# Fitting a nanobody to a bacterial UPF0033 domain

The only cysteine in the target sequence, from a bacterial UPF0033 domain-containing protein, sits in a loop beside a proline, just ahead of a leucine-rich helix. That loop, that helix and a second helix make up the site considered here. The binder is a 120-residue nanobody (VHH).

Target sequence: MAEIVDARGLSCPEPVLLTLETIKKLGKGEIEILVDTDTSRENVSRAAQSMGWQIVEVQQEEAWYRVKISKD

Starting nanobody: QVQLVESGGGMVQPGGSLRLSCAASGFTFSISLMSWVRRAPGKGPEWVSYIDEDGDLIIYADSVKGRFTISRDNAKNTLYLQMNSLKPEDTALYYCARDEVRGGRVSTYWGQGTQVTVSS

Predicted complex (target, then binder):
Amino acid sequence: MAEIVDARGLSCPEPVLLTLETIKKLGKGEIEILVDTDTSRENVSRAAQSMGWQIVEVQQEEAWYRVKISKD
Amino acid sequence: QVQLVESGGGMVQPGGSLRLSCAASGFTFSISLMSWVRRAPGKGPEWVSYIDEDGDLIIYADSVKGRFTISRDNAKNTLYLQMNSLKPEDTALYYCARDEVRGGRVSTYWGQGTQVTVSS
């Protein structure tokens, strides 16, 4: 089951920090990160990729984004 | 008491370089997650770079990748940001930030900042 990180309403650097903390805790699996700015979406995606995680899906909602990442 | 004192800012021409330093005290620097954050006039904070406690994970915002280098010296409790090929859009107040995550909550501490101004 995917772990959910809801970072909507949070500002730099919190969405990245929470994403990295969850990545380190799990080591592998699936995570969905919810963010509400383009800047946060880009930054959480880069942070995940820097840790060897893959971006599986980026779904744009009307006012926010869902970024799904995974690592085997 | 946590203290973060940024220094090394100033005025430079486009293409110039500056090296920022952040002196840390009041906490165990060597196990702390550290970031540089900047705030341009009239804009909100923009995360610039992150470094973990031993330097194994370093990440940069796209806007500075290839031009800025974050580093730390845990023996001197000091965080650094080397800024090369500076552009007018890099003009901002630069903050050293100590990041702490406990129980899924983030606490960030930063100082007063050091001003970087890039103009002709």

Every structure and effect described here comes from a computer prediction of the complex, and none is measured. Each mutant is made from, and compared with, the best design so far, called the template. Residues are numbered sequentially along each chain, with no antibody numbering scheme.

## 1. T108A

When T108A is introduced into CDR3 of the starting design, predicted binding holds steady. The mutation trims away a hydroxyl and a methyl group. Neither version is placed on the target with confidence, so there are no contacts to compare, and the starting design remains the template.

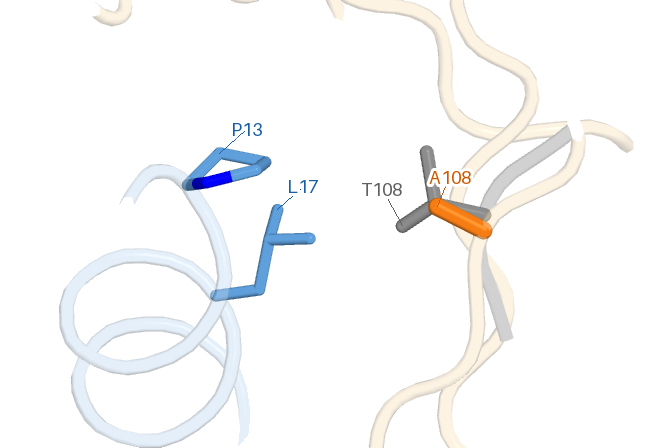
T108A with target P13 and L17, showing the old side chain in gray, the new one in orange and target residues in blue. Dashes in these pictures mark polar contacts in a single prediction; a bond that most other predictions lack is treated as absent in the text.

## 2. V106I

With V106I in place, modelled binding is about the same as for the template. Isoleucine adds one carbon to a branched hydrophobic side chain in CDR3. The nanobody's position on the target is still uncertain, and valine stays.

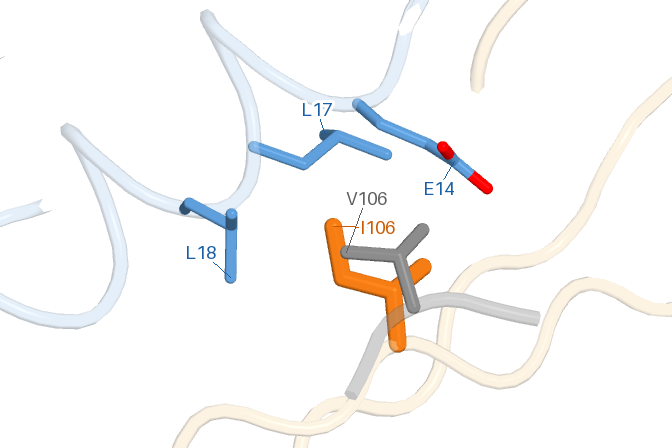
V106I with target E14, L17 and L18.

## 3. Y50G + G104I + V106Y

According to the prediction, Y50G + G104I + V106Y makes the binder worse at holding the target. CDR2 loses an aromatic ring while CDR3 gains bulk and gives up a flexible glycine. Without a reliable pose before or after, contacts cannot explain the decline, and the set is dropped.

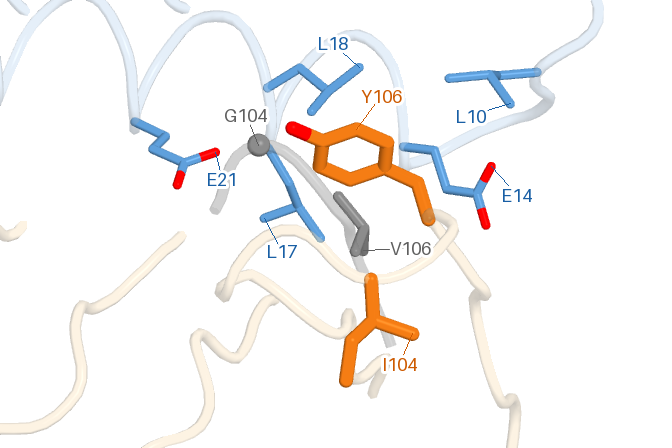
V106Y and G104I with target L10, E14, L17, L18 and E21.

## 4. T108N

The T108N mutant is no different from the template in predicted binding. An amide at this CDR3 position, like alanine before it, leaves the complex unresolved. Threonine is retained.

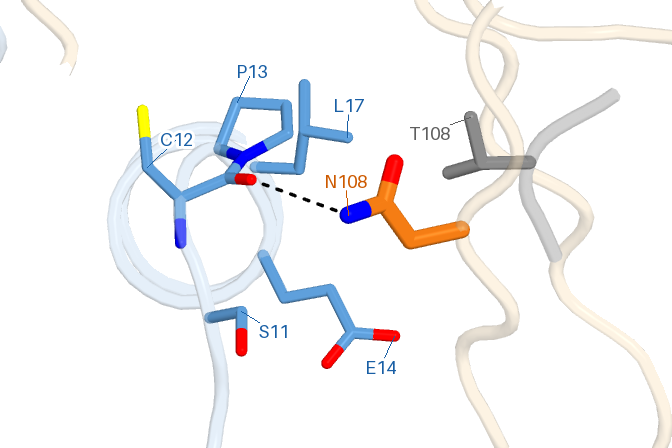
T108N with target S11, C12, P13, E14 and L17.

## 5. I59N

For the I59N mutant, the interface is predicted to bind no differently. A hydrophobic CDR2 side chain becomes polar, but since neither design docks convincingly, this says little about what the position needs in a formed interface. The template is unchanged.

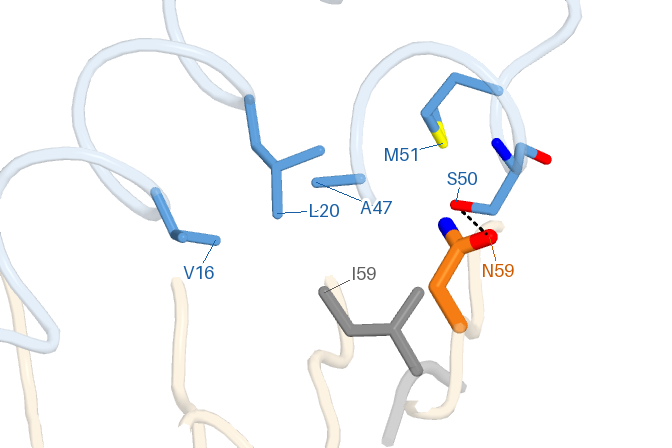
I59N with target V16, L20, A47, S50 and M51.

## 6. D99H

When D99H is introduced into the template, predicted binding improves. The nanobody now takes a definite position, with H99 of CDR3 lying against target P13 and L17.

Both target residues are nonpolar. Burying a charged aspartate against them would cost it its water without supplying a partner, whereas histidine offers a flat, usually neutral ring. The gain may come from removing the charge, adding the ring, or both. D99H is carried forward.

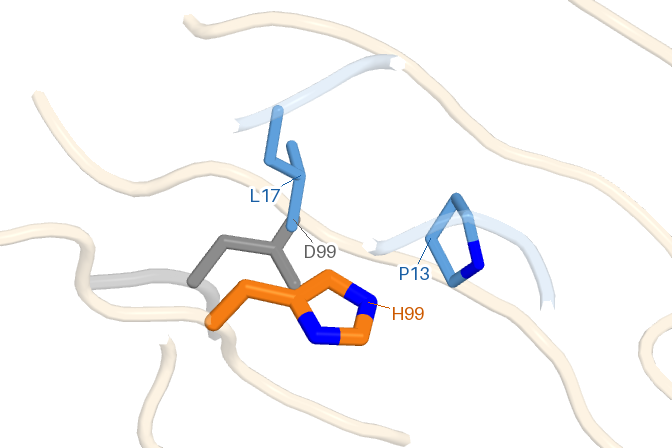
D99H with target P13 and L17.

## 7. D52N + D54S + L57F

With D52N + D54S + L57F in CDR2, computed binding is stronger than for the template. Binder L57 touches target L20 and A47, while F57 rests along the second helix on R46, A47 and S50. A small alanine plausibly leaves room for a ring, which can also lean on the hydrocarbon stretch of the neighbouring arginine.

Binder positions 52 and 54 make no consistent target contact before or after, though removing their negative charges could matter indirectly. This mutant cannot separate the contributions, and all three mutations enter the template.

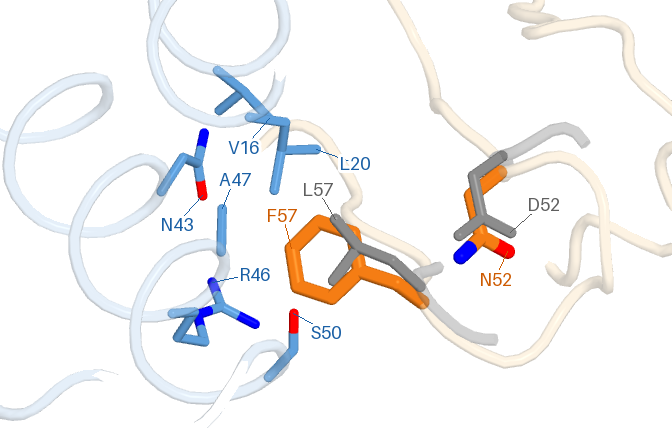
L57F and D52N with target V16, L20, N43, R46, A47 and S50.

## 8. F57M + R102H + G104N

According to the prediction, F57M + R102H + G104N weakens the binder's hold on the target. M57 meets target L20 and M51 in place of the patch the ring covers. In CDR3, H102 loses the arginine's glancing contact with target E21. N104 only brushes target L18, whereas G104 forms a backbone hydrogen bond to E21.

The whole nanobody also shifts. Binder Y50 leaves target P13 and picks up L20, and binder D62 gains packing and a salt bridge with target R46. Binder I59 and V101 lose target N43 and L17, respectively. The new contacts apparently do not repay the losses, but no single mutation can be blamed. None is kept.

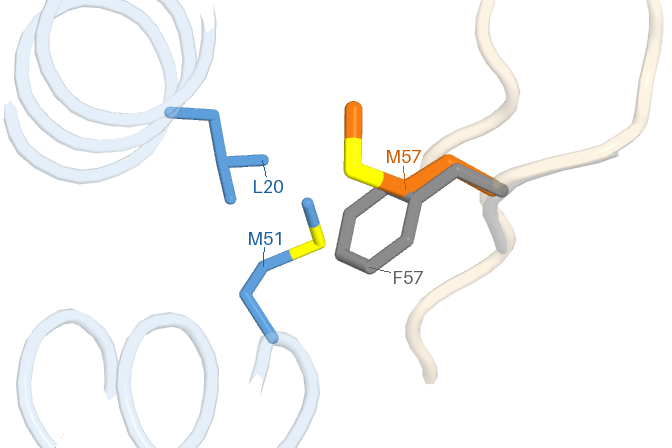
F57M with target L20 and M51, with the old binder laid onto the new pose.

## 9. L33F

The L33F mutant is predicted to be a weaker binder than the template. This CDR1 position presses on target L17 with either side chain, so the contacts alone do not explain the loss. A rigid ring may be too bulky for the space. Leucine stays.

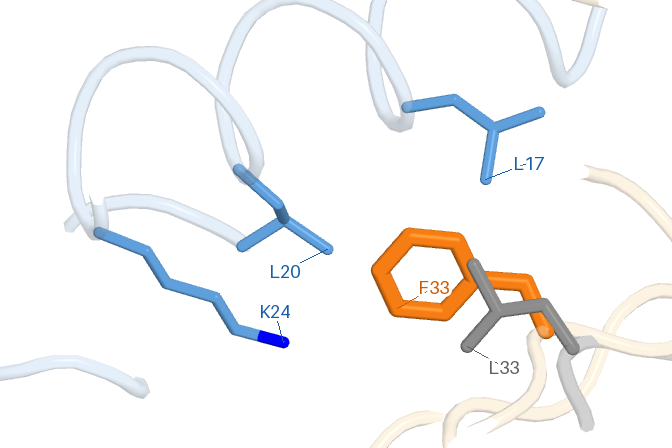
L33F with target L17, L20 and K24.

## 10. N52D + F57L + H99D

For the N52D + F57L + H99D mutant, the modelled interface binds far worse. These reversions restore the starting sequence except for S54, and the nanobody again has no dependable placement. It gives up both the ring on target R46, A47 and S50 and the ring on target P13 and L17. D54S alone thus appears insufficient to sustain the pose, and the template stands.

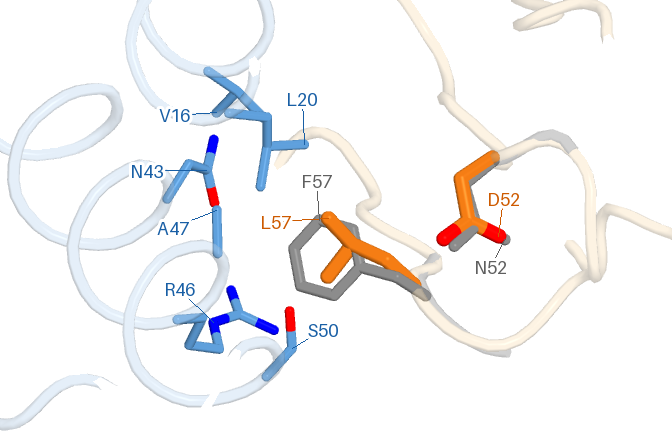
F57L and N52D with target V16, L20, N43, R46, A47 and S50, with the mutant laid onto the template's pose.

## 11. E53D + F57L + V106I

When E53D + F57L + V106I is introduced into the template, predicted binding declines. In CDR2, D53 loses the salt bridge that E53 makes with target K24, probably because aspartate is one carbon shorter. L57 contacts target L20 instead of R46, A47 and S50.

In CDR3, I106 covers target E14, L17 and L18 just as valine does. The CDR2 mutations are therefore the likelier causes, although neither is isolated here. The set is discarded.

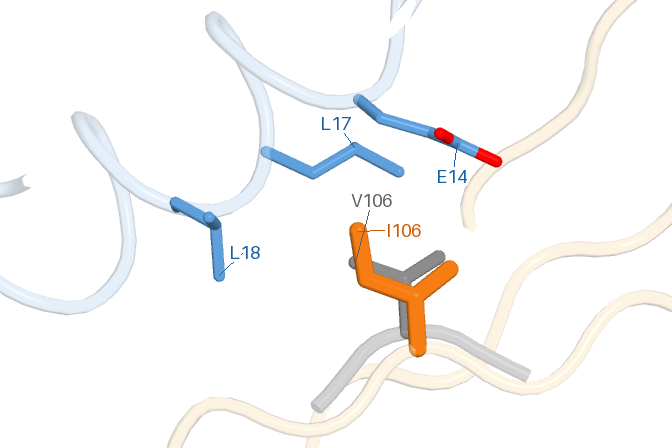
V106I with target E14, L17 and L18.

## 12. L33Q

With L33Q in place, binding is predicted to be stronger than for the template. Glutamine sits against target L17 as leucine does, and no new contact accounts for the gain. Its slim, flexible chain may fit where phenylalanine seems crowded, with the methylenes touching the target leucine and the amide free to face water. L33Q joins the template.

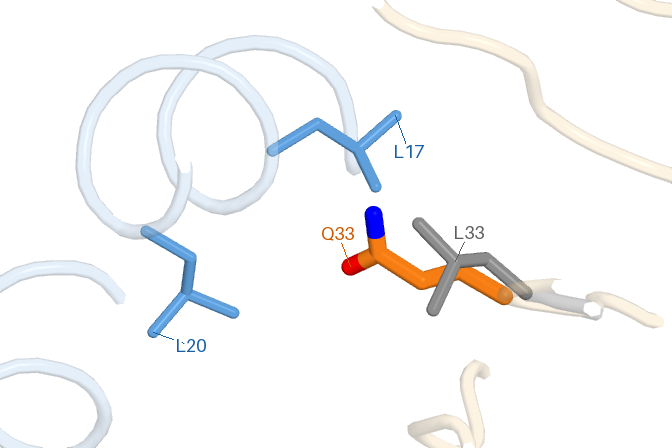
L33Q with target L17 and L20.

## 13. F57L

According to the prediction, F57L alone makes the binder worse at holding the target. Leucine keeps target A47 and reaches L20, but lets go of R46 and S50. This isolates position 57 and supports the idea that a broad, flat ring covers the second helix better than an aliphatic chain, in keeping with the earlier mutants carrying leucine or methionine. F57 is retained.

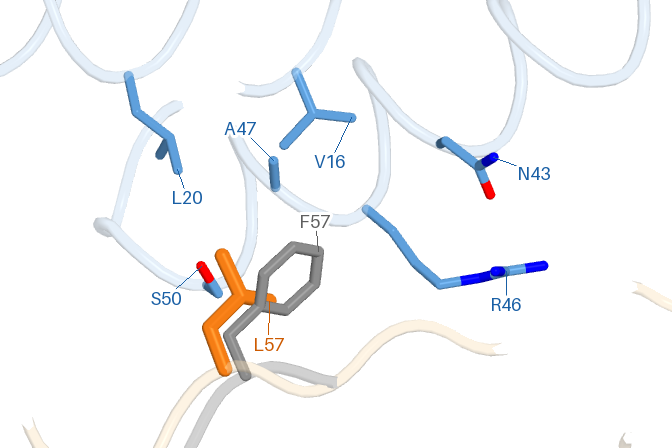
F57L with target V16, L20, N43, R46, A47 and S50.

## 14. G103R

The G103R mutant is about level with the template in computed binding. Glycine and arginine at this CDR3 position both form a backbone hydrogen bond to target E21. A main-chain contact may explain why so large a side chain is tolerated, and the added positive charge brings no salt bridge. The template keeps glycine.

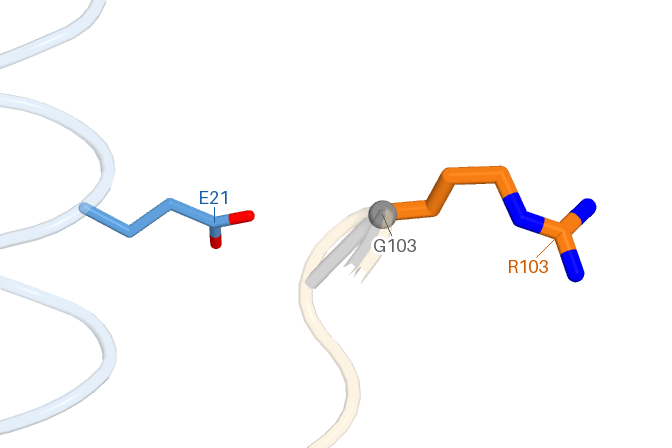
G103R with target E21.

## 15. Q33I + E53W + V106L

For the Q33I + E53W + V106L mutant, the interface is predicted to bind far worse. No trustworthy pose remains. In the template, Q33 and V106 both touch target L17, V106 also meets target E14 and L18, and E53 pairs with target K24.

Tryptophan cannot form that salt bridge, and altered branching at binder positions 33 and 106 may disturb the fit around target L17. Their separate effects are unknown, and all three are dropped.

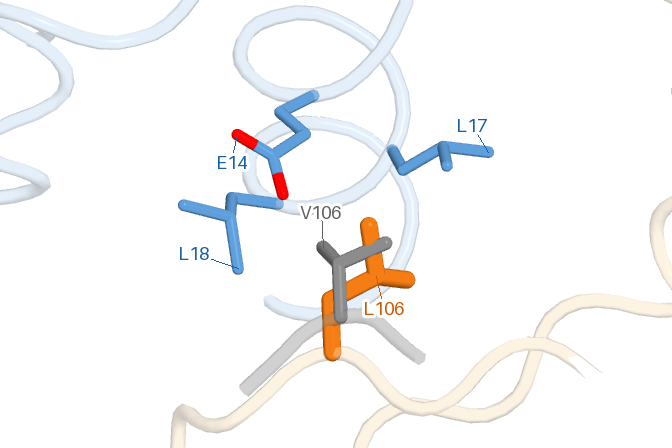
V106L with target E14, L17 and L18.

## 16. Q33Y

When Q33Y is introduced into the template, predicted binding declines sharply. Tyrosine still touches target L17, but binder G103 and G104 lose their backbone hydrogen bonds to target E21. A bulky ring in CDR1 may displace the CDR3 loop or its glutamate partner, which agrees with the milder loss for phenylalanine. Q33 stays.

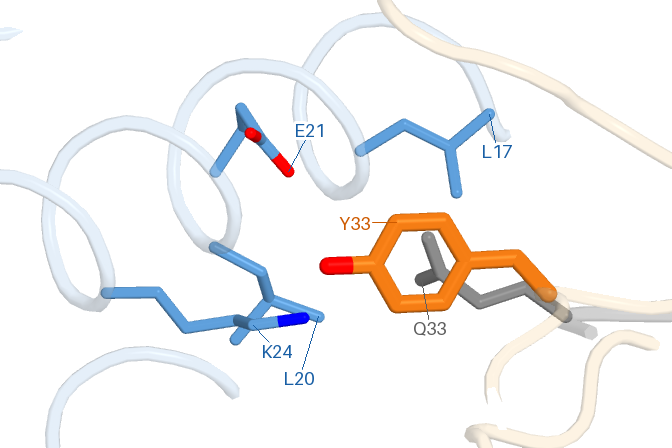
Q33Y with target L17, L20, E21 and K24.

## The resulting design

The best design is mutant 12, which carries L33Q + D52N + D54S + L57F + D99H relative to the start. Its predicted binding is far better than the starting design's, and its interface is modelled with moderate confidence.

Final sequence: QVQLVESGGGMVQPGGSLRLSCAASGFTFSISQMSWVRRAPGKGPEWVSYINESGDFIIYADSVKGRFTISRDNAKNTLYLQMNSLKPEDTALYYCARHEVRGGRVSTYWGQGTQVTVSS

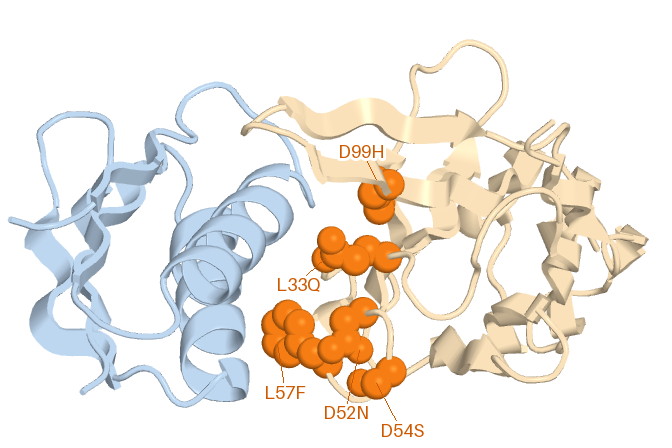
The whole final complex, with the target pale blue, the binder pale orange and the side chains that differ from the start as orange spheres.

## What this target wants from a binder

The predictions favor a binder that surrounds target L17, here with Q33, Y50, H99, V101 and V106. At position 99, which also meets target P13, they favor histidine over aspartate. At position 33 they prefer slender glutamine to leucine and penalize phenylalanine and tyrosine. At position 57, by contrast, an aromatic ring over target R46, A47 and S50 does better than leucine.

Polar contacts accompany this packing. Binder E53 reaches target K24, and the backbone at G103 and G104 bonds to target E21, with arginine tolerated at 103. Mutants that lose these contacts are predicted to bind worse, although positions 53 and 104 are changed only alongside others.

The remaining modelled contacts are framework W47 on target C12 and P13, binder Y50 on P13, the binder's I58 backbone with target R46, and binder I59 on target V16 and N43. None is tested alone in a formed interface.

Overall, the predictions favor keeping H99, F57 and Q33, and avoiding aspartate at 99, aromatic bulk at 33 and, less certainly, any replacement for E53 that cannot pair with the target's lysine.